Engineer: The target is a stress response protein from Haloferax: MYQSILVPIDGTDASHAALQHALSIAEPFDAAVHVITVVEPSGGGLGFASNDVAELDAAIQDLVEAAVAARERTTVEIQTEVRRAQTPYDGILAHSEAVDADLIVAGRHGSTSLPEAILGGTADRLARLSPVPVVLVPRPEESSD

The starting design is an 83-residue minibinder: SEEEEKERKQYRRMKRLFELLMRLAEREGKDPKEFLKEILKELEKQAKEGEPYGSIKFPEAGIEVRLNRKQAKIFRKVLKAVL

Modelled complex:
Amino acid sequence: MYQSILVPIDGTDASHAALQHALSIAEPFDAAVHVITVVEPSGGGLGFASNDVAELDAAIQDLVEAAVAARERTTVEIQTEVRRAQTPYDGILAHSEAVDADLIVAGRHGSTSLPEAILGGTADRLARLSPVPVVLVPRPEESSD
Amino acid sequence: SEEEEKERKQYRRMKRLFELLMRLAEREGKDPKEFLKEILKELEKQAKEGEPYGSIKFPEAGIEVRLNRKQAKIFRKVLKAVL
């Protein structure tokens, strides 16, 4: 039975932990893992365009590095995609439809430091509105030591 | 109808979720039958309290599985049929 698992990556420790968890889930089911980064449009002005490009390049590099590292450690099928959308939520749901995802595995928090009981904005919208189940993965605690 | 086809797709997704949760329970050394009973009890409590979603927690890993209200209703039916 094929299963398709979608993992959004945004460069945070929580999103990388989500990828590792998704690979652990996928392995026994021989499921494919789709890793995406959602790129929002810039504000439309011509002020400081180089900062937006640098952020885009960093996000893409994080996606590529995460996928390369994962492929070295697993035989799970991994596909990557950069998706443009107005919000991360919109991009995640659009891609979920495109790959007919059975499951979304996402970090519980985004780039902001939130109390553990409070979801990040994208995670909250996914948990409430996603047409497929959502696995929320916390950032690693005490990972530096 | 289109609505009925969407519901059948969600039912198939919930059956796949059941299989996934069984494997996660085994990896954590939990008795699968007792684990599923605990999940059903918690999902029924959440529905009775009017929660807009279902939540299944794996406390040792800190992982949470979220279902929207419709998915949670379908998943409770799947669990009742198995238990």

Where do they meet?

Analyst: The binder's first helix lies across the target's Ile25, Phe29, Asp100, Asp102 and Pro133. Its second strand pairs with the target strand at Val134 and Leu136, and the following loop and helix meet target Ser130 to Val132. Every structure and every gain, loss or tie here is a computed estimate, not a measurement.

Engineer: For the first trial, what is the verdict on Gln71→Leu: tighter, looser or the same?

Analyst: The same, by prediction. In the binder's third helix, leucine trades hydrogen bonds to the backbone of target Ser130 and Pro131 for packing against Pro131, still touching Val132. Binder Met14 also loses contact with target Pro133. The starting sequence remains the working design.

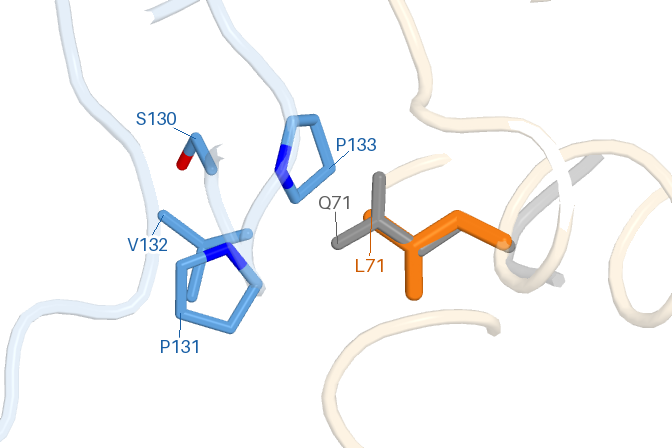
Gln71→Leu beside target Ser130 to Pro133, with the old side chain gray, the new one orange and target residues blue. These views use one predicted model apiece and draw its polar contacts as dashes; the description keeps to bonds found in a majority of the models.

Engineer: Does Glu64→Lys weaken binding?

Analyst: Yes, the predicted loss is large. This strand position keeps its backbone hydrogen bond with target Leu136, but a salt bridge to target Arg108 becomes a meeting of positive charges, the likely cause. Glu64 stays.

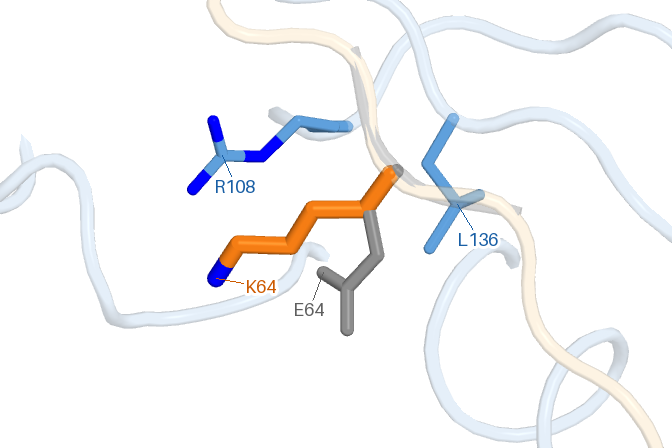
Glu64→Lys with target Arg108 and Leu136.

Engineer: Does binding survive Asn68→Asp intact?

Analyst: No, it is predicted to weaken sharply. The loop asparagine hydrogen-bonds to the backbone of target Ser130. Aspartate may sit badly among backbone oxygens, but the complex is too uncertain to confirm that. Asn68 stays.

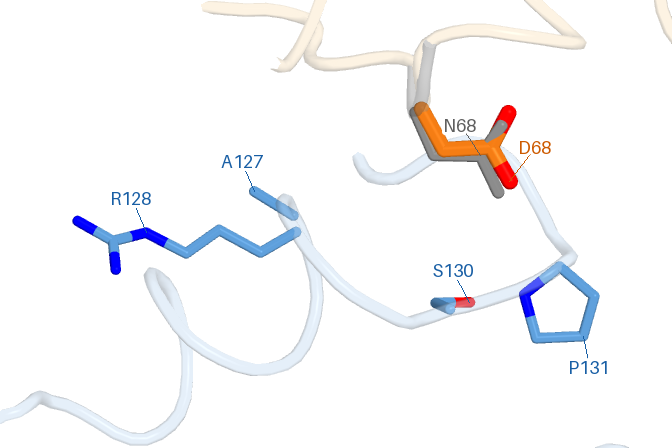
Asn68→Asp near target Ala127, Arg128, Ser130 and Pro131.

Engineer: Does Met14→Ile weaken or strengthen the grip?

Analyst: It weakens the predicted grip. Methionine reaches from the first helix to target Pro133, while the shorter, branched isoleucine makes no lasting contact. That contact also vanishes harmlessly with Gln71→Leu, so it cannot be the whole explanation. Met14 stays.

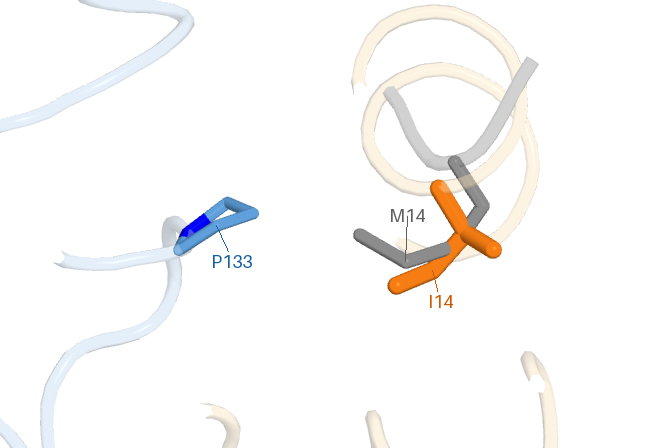
Met14→Ile with target Pro133.

Engineer: Is Glu19→Asp tighter, looser or the same?

Analyst: About the same in the model. Glutamate on the first helix rests against target Phe29, which aspartate only grazes, so this contact seems to matter little. The working design is unchanged.

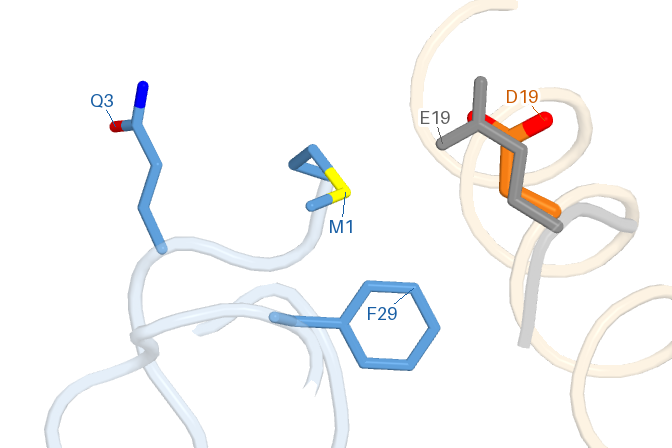
Glu19→Asp near target Met1, Gln3 and Phe29.

Engineer: Does Gln10→Tyr + Leu20→Val + Asn68→Met weaken binding?

Analyst: Yes, severely, according to the prediction. Originally, Gln10 and Asn68 hydrogen-bond to the target backbone at Pro131 and Ser130, respectively, and Leu20 touches target Ile25. The variant has no reliable placement, and no single replacement can be blamed. All are dropped.

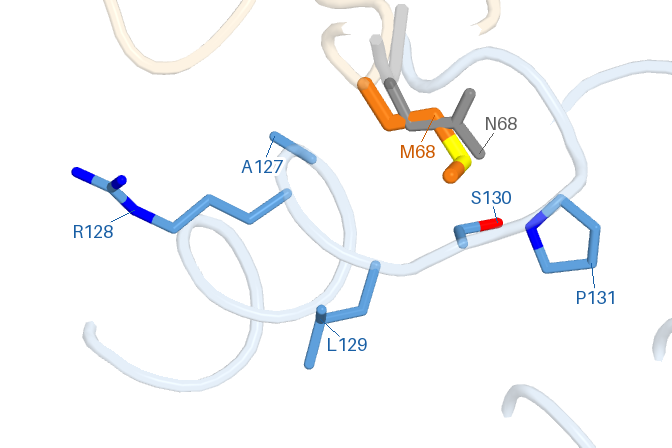
Asn68→Met beside target Ala127 to Pro131.

Engineer: Does binding come through Arg66→Phe intact?

Analyst: Yes, and it is predicted to improve. This strand arginine touches target Ala127 but lies near the positive Arg108. Phenylalanine keeps that contact and the backbone bond with target Val134, while adding target Leu119 and Leu136. Covering a hydrophobic patch and removing repulsion probably both help. Phe66 enters the working design.

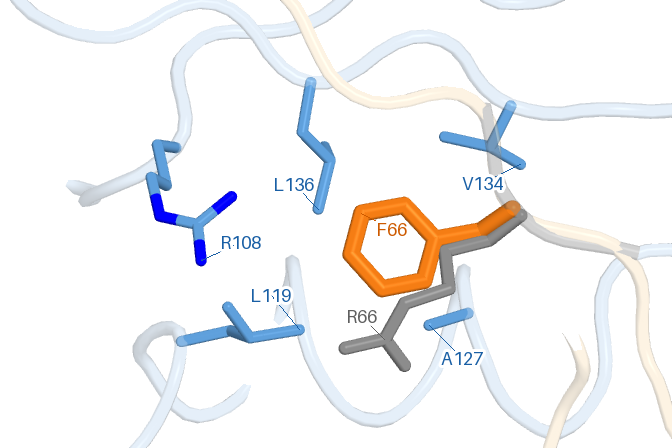
Arg66→Phe among target Arg108, Leu119, Ala127, Val134 and Leu136.

Engineer: Which way does Glu60→Arg move the grip?

Analyst: Neither way, as modelled. This loop position makes no persistent target contact with either charge, which may explain the indifference. Glu60 stays.

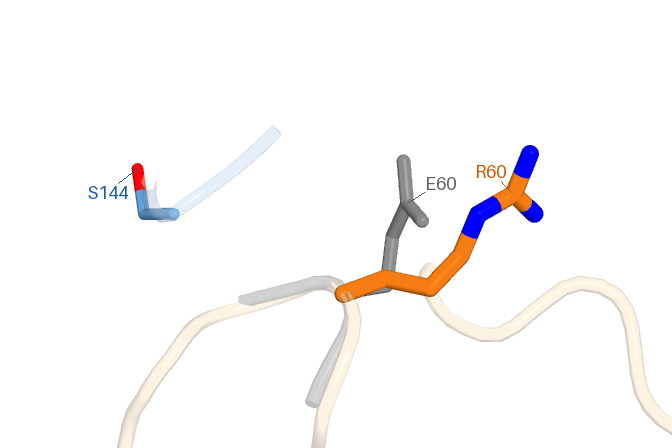
Glu60→Arg with target Ser144.

Engineer: What is the verdict on Arg16→Phe?

Analyst: Tighter, by prediction. This first-helix arginine has a salt bridge with target Asp102 and hydrogen bonds at target Met1 and Tyr2. The ring instead nestles against target Gln3, Phe29, Asp102 and Leu103. Meanwhile, binder Arg12 gains salt bridges to Asp100 and Asp102, so the design plausibly adds hydrophobic burial while still pairing those acids. Phe16 is carried forward.

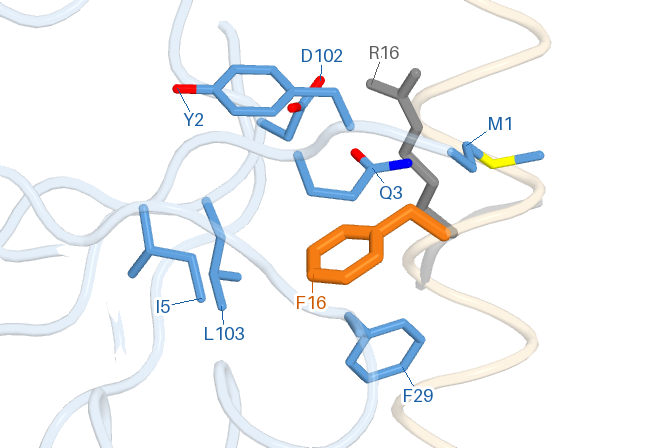
Arg16→Phe near target Met1, Gln3, Phe29, Asp102 and Leu103.

Engineer: Does Ala61→Ser + Asn68→Ser + Gln71→Leu weaken binding?

Analyst: No, it strengthens predicted binding. Loop position 61 shifts from brushing target His21 to brushing Pro138. Ser68 exchanges the bond to target Ser130 for a backbone-to-backbone bond with Ala127. Leu71 gives up a hydrogen bond to target Pro131 and spreads over Pro131, Val132 and Pro133. Leucine alone is neutral in the starting design, and no replacement can be singled out for credit. All three join the working design.

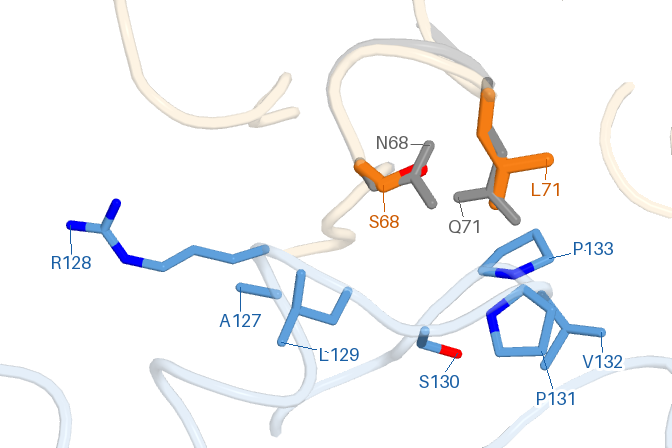
Gln71→Leu + Asn68→Ser along target Ala127 to Pro133.

Engineer: Does binding survive Lys9→Ala?

Analyst: Yes, intact in the prediction. The first helix loses its contact and salt bridge from Lys9 to target Asp100, but binder Arg12 and Arg13 also pair with that acid and may suffice. Lys9 stays.

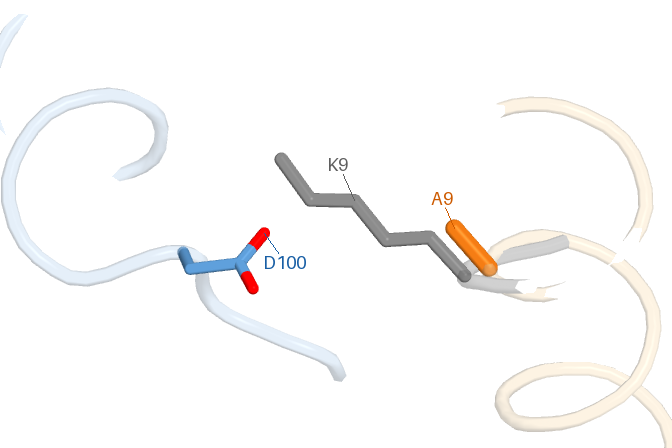
Lys9→Ala with target Asp100.

Engineer: Does Ser68→Arg loosen or tighten the grip?

Analyst: Neither, the computed grip is essentially unchanged. The backbone bond with target Ala127 gives way to packing along target Leu129 to Pro131, while binder Leu71 loses Pro131. Evidently this loop has room for a long, positive side chain. Ser68 stays.

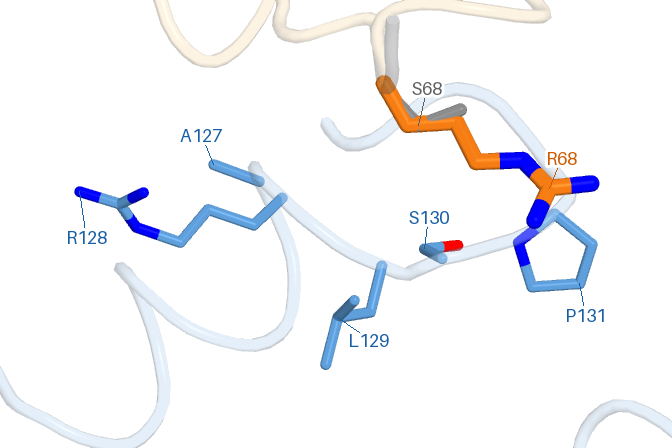
Ser68→Arg beside target Ala127 to Pro131.

Engineer: Tighter, looser or the same for Lys9→Ser?

Analyst: Predicted to be the same. Like alanine, serine loses touch with target Asp100, again suggesting a dispensable salt bridge. The working design keeps lysine.

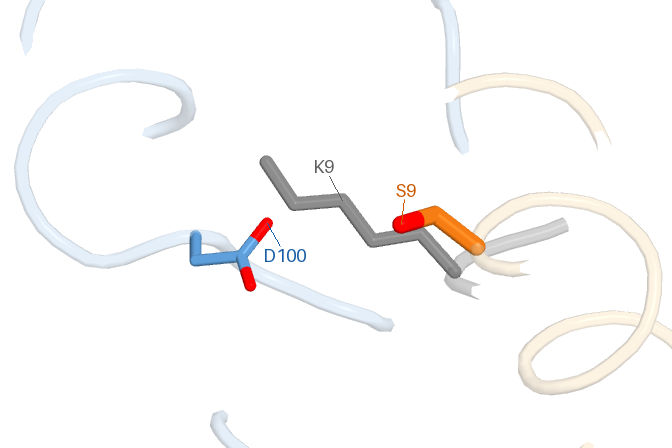
Lys9→Ser with target Asp100.

Engineer: Does Leu17→Phe weaken binding?

Analyst: No, modelled binding looks unaffected. Both side chains reach from the first helix to target Pro133, and the larger ring finds no additional partner. Leu17 stays.

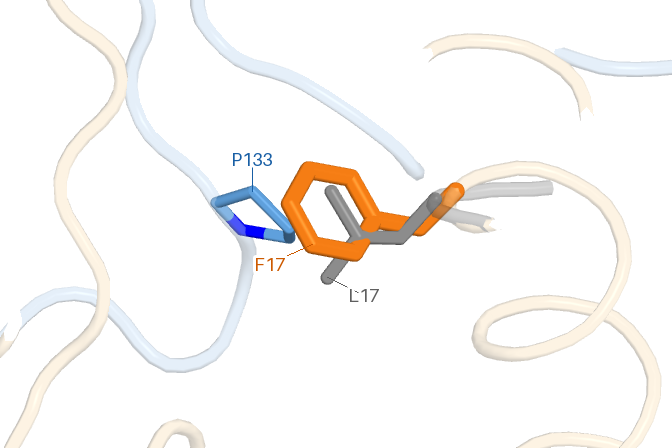
Leu17→Phe against target Pro133.

Engineer: Does binding hold up under Leu17→Ser + Gly62→Asp + Val65→Ile?

Analyst: Yes, it is expected to stay about level. Ser17 nearly loses target Pro133, while on the binder strand Asp62 and Ile65 turn glancing contacts into packing against target Pro138 and Val135, respectively. Gains may offset losses, or each may matter little. None is kept.

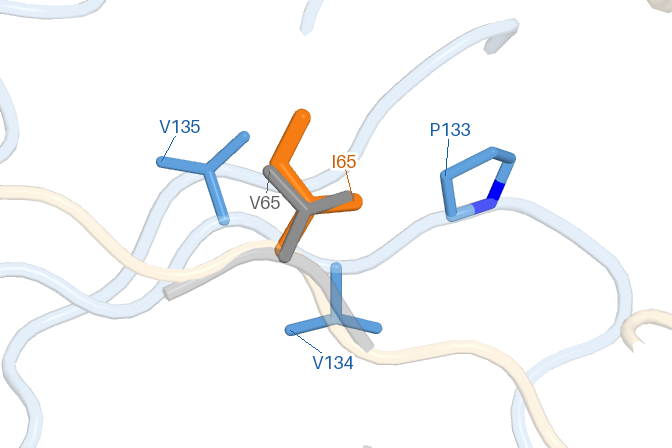
Val65→Ile beside target Pro133, Val134 and Val135.

Engineer: Is the grip weaker or stronger with Pro52→Ala?

Analyst: Neither, by prediction. Both residues lean on target Arg128 from a binder loop, so the proline ring seems unnecessary for that contact. Pro52 stays.

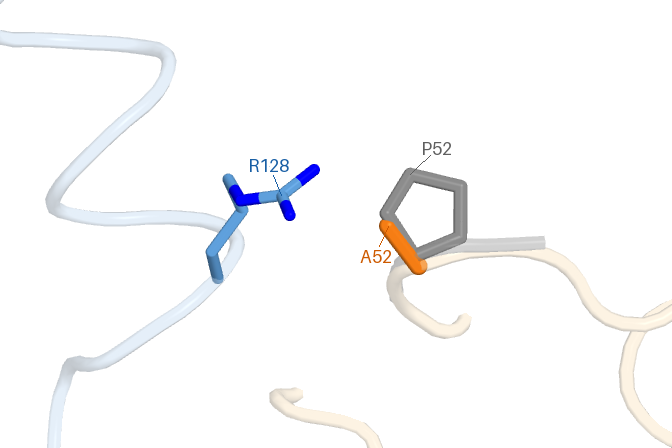
Pro52→Ala against target Arg128.

Engineer: And the verdict on Arg23→Phe?

Analyst: The same predicted binding. From the first helix, either side chain lies against target Pro28 and Phe29. Arginine's hydrocarbon stem may already supply the useful packing. Arg23 stays.

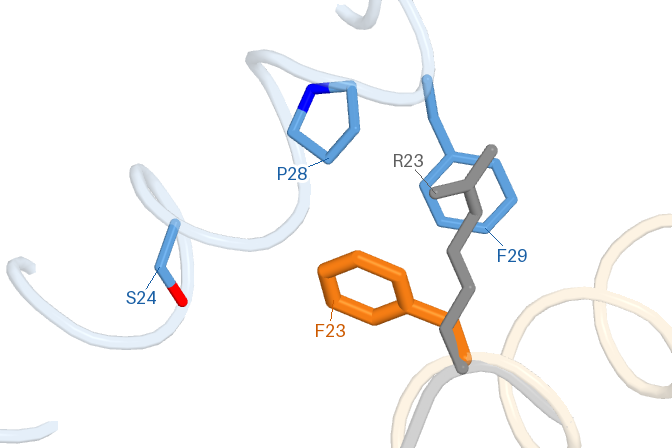
Arg23→Phe near target Ser24, Pro28 and Phe29.

Engineer: Which design is best overall?

Analyst: The one with Arg16→Phe + Ala61→Ser + Arg66→Phe + Asn68→Ser + Gln71→Leu. It is predicted to bind far better than the start, with a confidently modelled interface: SEEEEKERKQYRRMKFLFELLMRLAEREGKDPKEFLKEILKELEKQAKEGEPYGSIKFPESGIEVFLSRKLAKIFRKVLKAVL

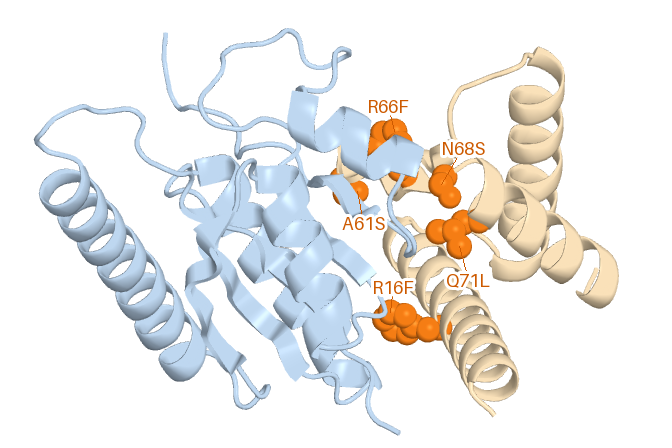
The final complex, with the target pale blue, the binder pale orange and side chains that differ from the start as orange spheres.

Engineer: What does this target want from a binder?

Analyst: The predictions favor phenylalanine at two hydrophobic patches: binder position 66 against target Leu119, Ala127 and Leu136, and position 16 against target Phe29 and Leu103. They favor a binder strand paired with target Val134 and Leu136, with glutamate at 64 facing target Arg108. Binder Arg12 and Arg13 pair with target Asp100 and Asp102, though neither is varied here. Ser61, Ser68 and Leu71 are supported only as a group.

They disfavor positive charge near target Arg108, aspartate at binder position 68 and isoleucine in place of Met14. Binder positions 9, 17, 19, 23, 52 and 60 tolerate the replacements tried, and phenylalanine at 17 or 23, where it reaches no new target residue, brings no predicted gain.